Client: What is the target, and where does the binder sit?

Consultant: It is a helix-turn-helix domain-containing protein from Actinomycetes, possibly one domain of it. Our nanobody is modelled against several helices and adjoining loops. Every structure and outcome here is a computed view of that interface, with nothing measured in a lab.

Client: Here is the target: MTGKELHRVTDAMAVLSLSRSVIYEQLRSGRLRSVRVGRTRLIPASAIAEHIALLEREAADTDDYRAAS

And the starting nanobody: QVQLQESGGGLVQAGGSLRLSCAASGTISDNNTMGWYRQAPGKEREFVAAISINGFPVYADSVKGRFTISRDNAKNTVYLQMNSLKPEDTAVYYCAVLEGDRSSAIARFYWGQGTQVTVSS

Predicted starting complex, target first:
Amino acid sequence: MTGKELHRVTDAMAVLSLSRSVIYEQLRSGRLRSVRVGRTRLIPASAIAEHIALLEREAADTDDYRAAS
Amino acid sequence: QVQLQESGGGLVQAGGSLRLSCAASGTISDNNTMGWYRQAPGKEREFVAAISINGFPVYADSVKGRFTISRDNAKNTVYLQMNSLKPEDTAVYYCAVLEGDRSSAIARFYWGQGTQVTVSS
């Protein structure tokens, strides 16, 4: 089974564990990359992976919020 | 609040396979993402793979086609099947749970203690 390259906002909401309004904030600001296919906004799988990494870096930078021990 | 228990690490020859498991317990939201990160000596921690509550996986480019992430929601357990292992996959692998805030872009990450994976050539 091949992986999907482009995904809907609802898929990104699920993977990133973020609400619809927060996802749209990330799209508007450019923090989350997207493309248009026809009239539909879709989110590349690579963009989701990059955004997870961005969120992790920001969480690590702002405080040491880890359940490590 | 959230406890993560990893297992499945070890020593394996290049080209071999390992399967990592991580069980989550404690208080977590119903809408969470589980995943794996790794850190090799002298390098920054890097993302490996994650999978949503709905079973939608995302992989780092370096592991696509070789690693498969899956989860069992009844057990709150995430698995990482690692095939065609290379010496450069050698690292401590950390289980993670990502719990997003519904009202902001601030995410909570919960981390396991890590399990060593060593791939000999």

What holds them together?

Consultant: Numbering sequentially along each chain, binder T33, S52, F56 and V58 gather around target V15. Binder F109 lies against target L55, E56 and A59, and binder R45 forms a salt bridge with target E56. Each variant changes the best binder so far, which we call the template.

Client: Do S52N, G100A and Y110V give better affinity than the starting template has?

Consultant: No, poorer predicted affinity. Binder S52 in CDR2 rests on target A14 and V15, while in CDR3, G100 only grazes the target and Y110 makes no steady contact. The variant has no reliable pose, so no single change can be blamed.

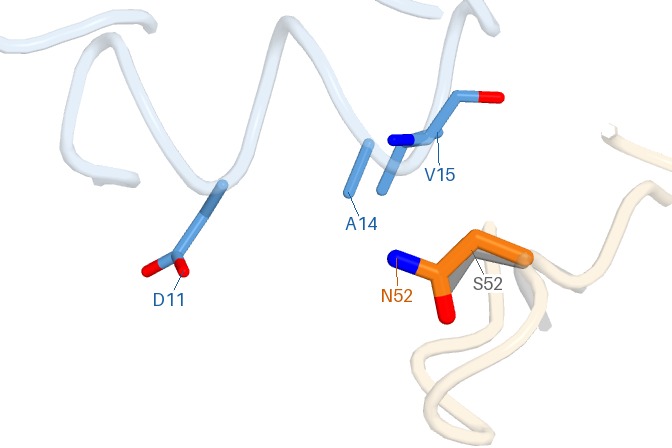
S52N near target D11, A14 and V15, with the old side chain gray, the new one orange and target residues blue. Each close-up shows one of several predicted models, with close polar atoms joined by dashes; some don't hold up in repeat predictions, and the text doesn't count them.

Client: If the template acquires N31L, S52W and G100L, which way does binding move?

Consultant: Downward, most likely. Binder N31 in CDR1 brushes target A14 and S17 in the template, but the variant cannot be placed with confidence. Tryptophan may be too bulky for the serine's spot, though it is not tested alone.

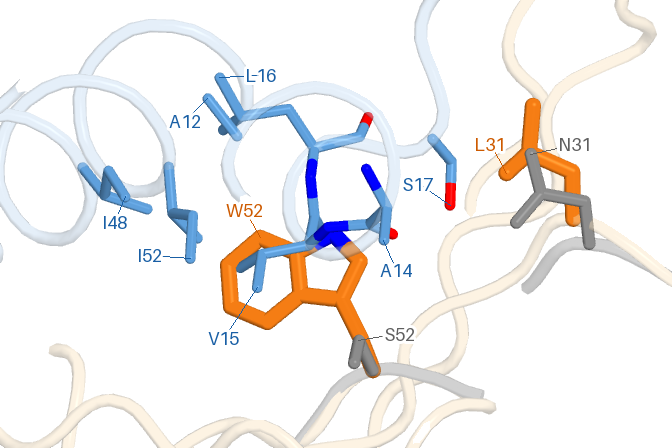
S52W and N31L laid onto the template's pose, with target A14, V15, L16 and S17.

Client: Would you expect S104D to help engage the target?

Consultant: No, predicted engagement seems unaffected, so the template stays. Either side chain at this CDR3 position only skims target L18 and V22. Binder R45 loses its salt bridge, without evident cost.

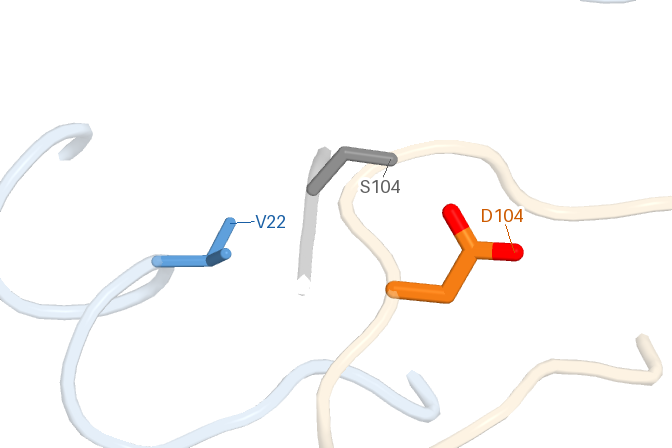
S104D beside target V22.

Client: Does F109L cost us anything?

Consultant: Yes, predicted binding is lost. The CDR3 phenylalanine spans target L55, E56 and A59, and leucine leaves no dependable pose. The broad ring probably covers that helix face better.

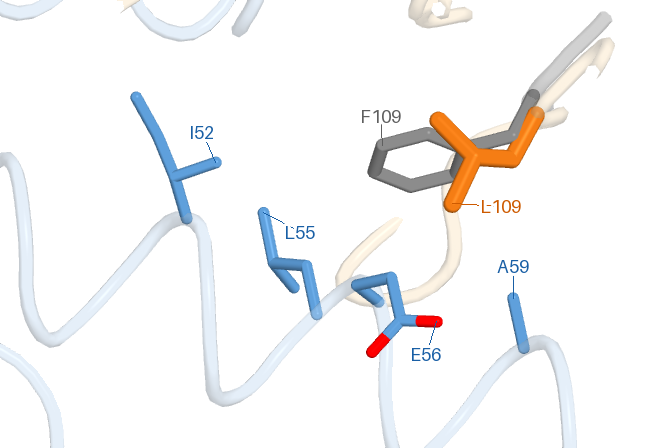
F109L with target I52, L55, E56 and A59.

Client: Is F56H with D101R an upgrade?

Consultant: Yes, a large predicted upgrade, and both join the template. In CDR2, F56 lay against target H7, D11 and V15; histidine keeps the first two contacts and adds a hydrogen bond to target H7. A polar ring plausibly suits those polar neighbours. In CDR3, D101 grazed target S17 and L18, and arginine grazes target S17 and S69. The pose also shifts: binder V58 gains target A45, while binder F47 leaves target I52 and binder A107 eases off target L55. This variant cannot divide the credit.

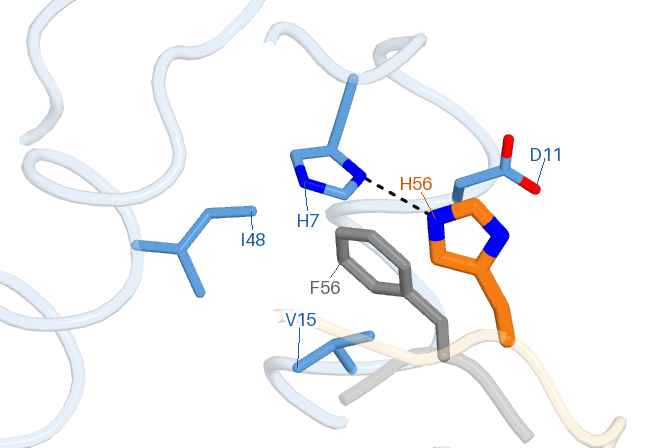
F56H among target H7, D11, V15 and I48.

Client: Is the Y59F, A105P and F109I variant a stronger binder than the template?

Consultant: No, it is predicted to be far weaker. In the template, binder Y59 makes a backbone hydrogen bond to target E5, binder A105 hardly reaches the target, and binder F109 now also covers target I52. The variant has no trustworthy pose; losing the ring at 109 is one suspect.

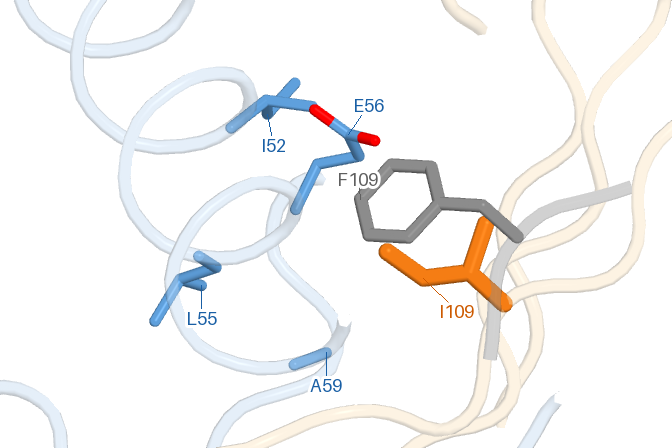
F109I with target I52, L55, E56 and A59.

Client: Do S52F, G100N and F109W give better affinity?

Consultant: No, far poorer predicted affinity. All three enlarge binder residues, two of them already lying against target helices. Crowding is plausible, but there is no reliable pose to show it.

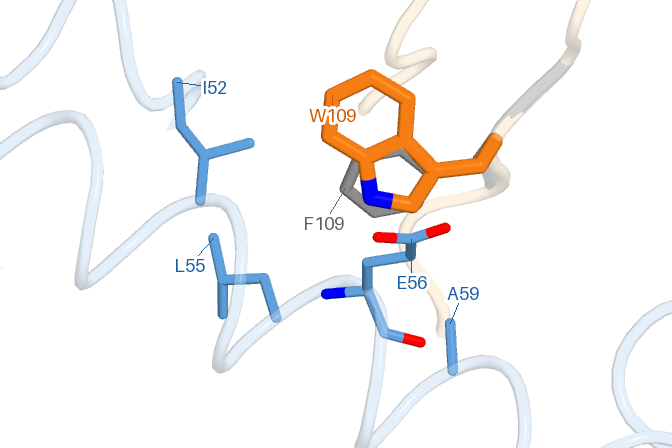
F109W laid onto the template's pose, with target I52, L55, E56 and A59.

Client: Suppose the template acquires Y59L, R108A and F109Y. Where does binding go?

Consultant: Sharply downward, the prediction says. Binder R108 only brushes target S69, whereas the other two positions hold target E5 and the helix around target L55. Tyrosine's hydroxyl may suit that largely nonpolar patch poorly, but the pose is uncertain and the changes are entangled.

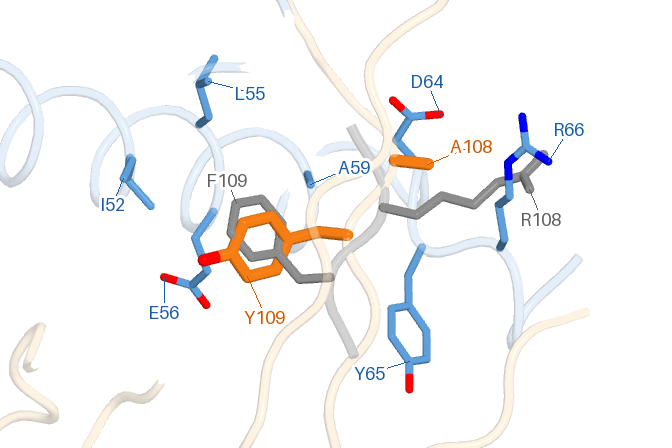
F109Y and R108A with target I52, L55, E56, A59 and R66.

Client: Would you expect N32S, S52A and G100S to help?

Consultant: Yes, they should help predicted binding, and all three enter the template. Binder G100 scarcely met target S17; serine rests against it and hydrogen bonds to its backbone. Binder A52 keeps target A14 and V15, a nonpolar pair that may favor a methyl group. Binder position 32 stays marginal, while neighbouring N31 gains a backbone hydrogen bond to target S17.

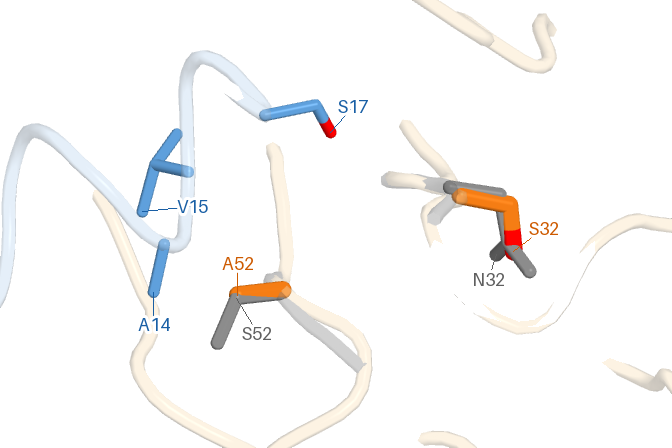
S52A and N32S with target A14, V15 and S17.

Client: Do A52G and A107N cost us anything?

Consultant: Yes, modelled binding drops. Glycine lacks the methyl that lay on target A14 and V15, while binder position 107 only skims target L55 and A59 either way. The pose shifts, and despite some new contacts, binder R45 loses its salt bridge and binder R102 its backbone bond to target S19. The missing methyl is a plausible cause.

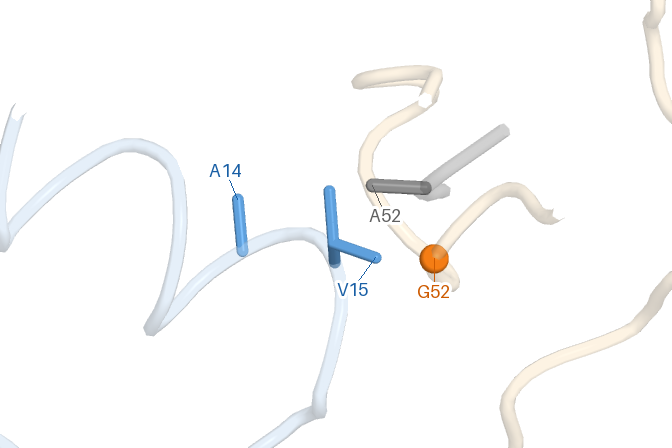
A52G beside target A14 and V15.

Client: Is L98M an upgrade?

Consultant: Yes, a predicted upgrade, and it joins the template. The CDR3 leucine was only brushing target V15 and L16. Methionine settles against target L16 and I52, suggesting that its longer, flexible chain reaches nonpolar surface that leucine misses. Binder R102 also gains packing against target S19.

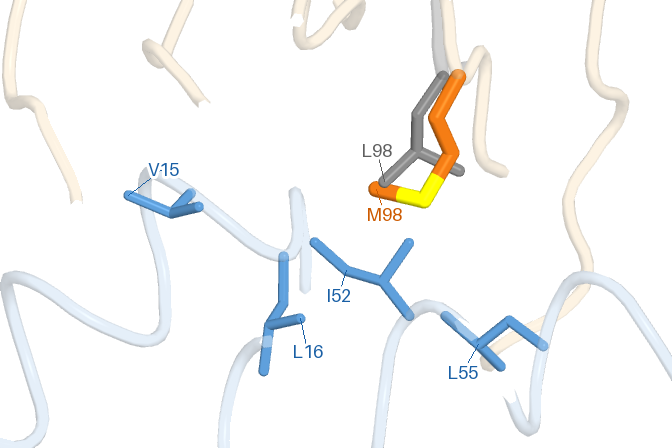
L98M among target V15, L16, I52 and L55.

Client: Is the H56F variant a stronger binder?

Consultant: No, far weaker in the prediction. Phenylalanine regains target V15 but cannot hydrogen bond to target H7, and binder Y59 loses its bond to target E5. This reversal isolates the histidine: its polar contact appears worth more than extra nonpolar packing.

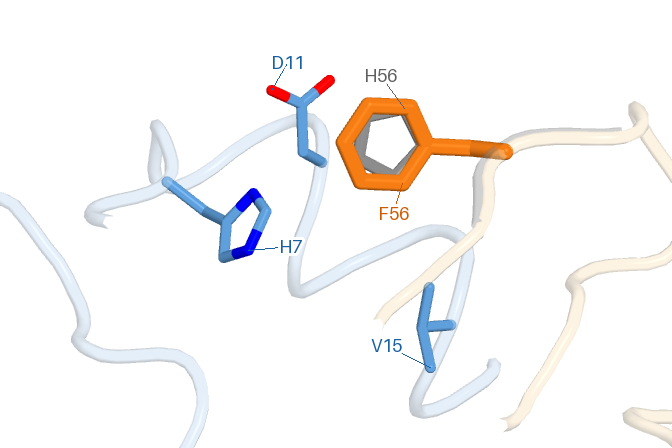
H56F with target H7, D11 and V15.

Client: Do A52F, Y59H and F109Y improve affinity over the template?

Consultant: No, computed affinity is far poorer. These positions contact target A14 and V15, target E5, and the helix around target L55, respectively. No convincing pose remains. That fits a size limit at binder position 52 without proving one.

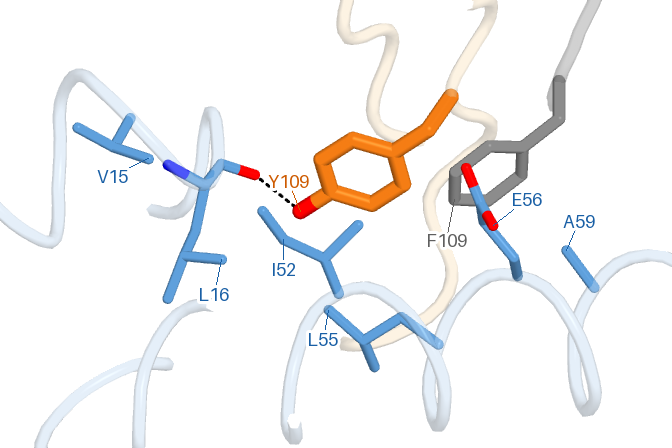
F109Y with target V15, L16, I52, L55, E56 and A59.

Client: With R101V and F109L, which way would binding move?

Consultant: Far downward, most likely. Binder L109 keeps target E56 but gives up target I52 and L55, supporting the idea that leucine covers too little. Valine at 101 sheds a positive charge and a few faint contacts, and binder T33 loses its bond to target S17. Either change may contribute.

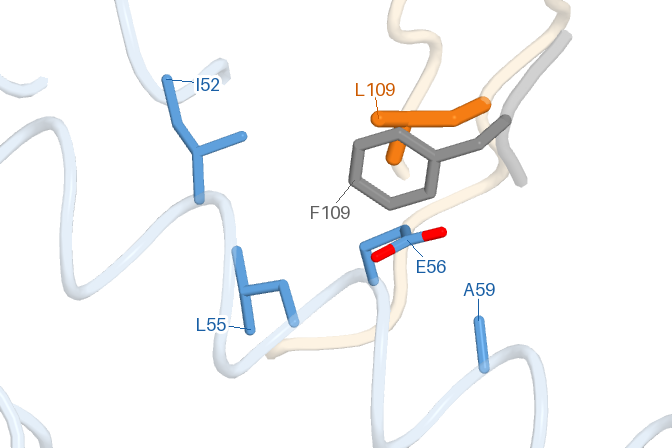
F109L beside target I52, L55, E56 and A59.

Client: Should S32N help engagement?

Consultant: No, modelled engagement seems unaffected, and the template keeps S32. Both residues only graze target S17, though binder N31 loses its bond there and binder R102 its packing on target S19. The earlier gain therefore probably owes more to S52A, G100S or both.

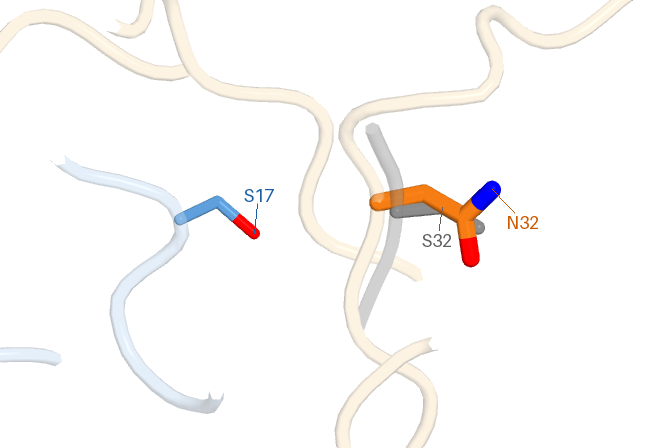
S32N beside target S17.

Client: Is there a cost to H56F with R102A?

Consultant: Yes, much predicted binding is lost. The hydrogen bonds to target H7 and E5 disappear again. Binder A102 keeps backbone bonding to target S19 but loses arginine's packing against target L18 and S19. Since H56F alone is very damaging, the effect of R102A is unclear.

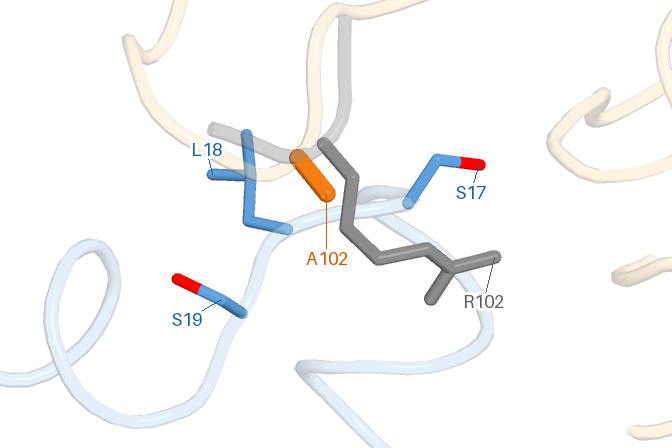
R102A with target S17, L18 and S19.

Client: Is F109M an upgrade?

Consultant: No, a predicted downgrade. Methionine retains target I52 and E56 but misses target L55. As with leucine, being nonpolar seems insufficient without the ring's shape.

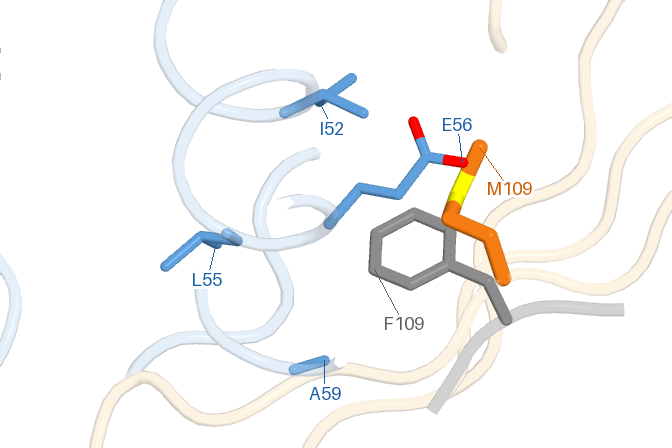
F109M with target I52, L55, E56 and A59.

Client: Is the N31T, T33Y and F109Y variant stronger than the template?

Consultant: No, it is expected to be far weaker. In CDR1, N31 and T33 both hydrogen bond to target S17, and T33 also bonds to the backbone of target V15. A bulky tyrosine could disrupt that network, but the pose is unresolved and F109Y may share the blame.

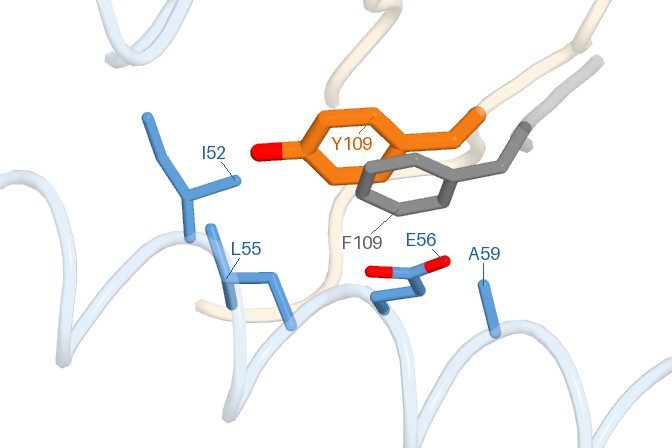
F109Y beside target I52, L55, E56 and A59.

Client: Which design comes out best overall?

Consultant: The one carrying N32S, S52A, F56H, L98M, G100S and D101R. It is predicted to bind far better than the start, with a confidently modelled interface.

Its sequence is: QVQLQESGGGLVQAGGSLRLSCAASGTISDNSTMGWYRQAPGKEREFVAAIAINGHPVYADSVKGRFTISRDNAKNTVYLQMNSLKPEDTAVYYCAVMESRRSSAIARFYWGQGTQVTVSS

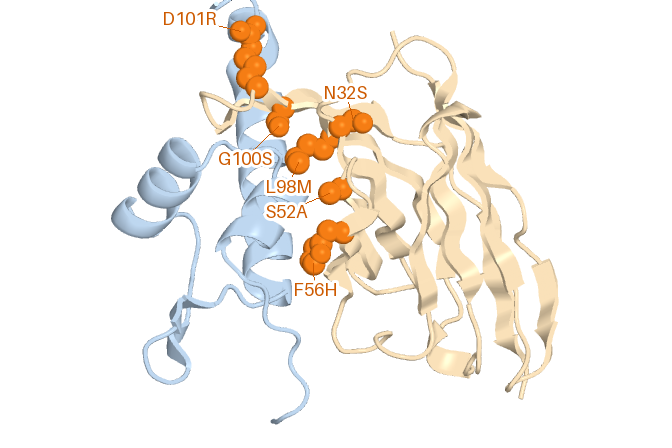
The final complex, with the target pale blue, the binder pale orange and side chains that differ from the start as orange spheres.

Client: So what does this target want from a binder?

Consultant: The clearest predicted preferences are histidine at binder position 56 to bond with target H7, methionine at 98 to reach target L16 and I52, and phenylalanine at 109 to cover target I52, L55 and E56. With less certainty, the predictions favor a small alanine at 52 against target A14 and V15, and serine at 100 to bond with the backbone of target L16 and S17.

Around these, binder N31, T33 and R102 hold the target stretch from V15 to S19, binder Y59 and K64 engage target E5, and framework R45 and W111 meet target E56.

The predictions disfavor phenylalanine at binder position 56 and leucine or methionine at 109. Other replacements at 109, and glycine or larger residues such as asparagine and aromatics at 52, also look risky, though they appear only alongside other changes.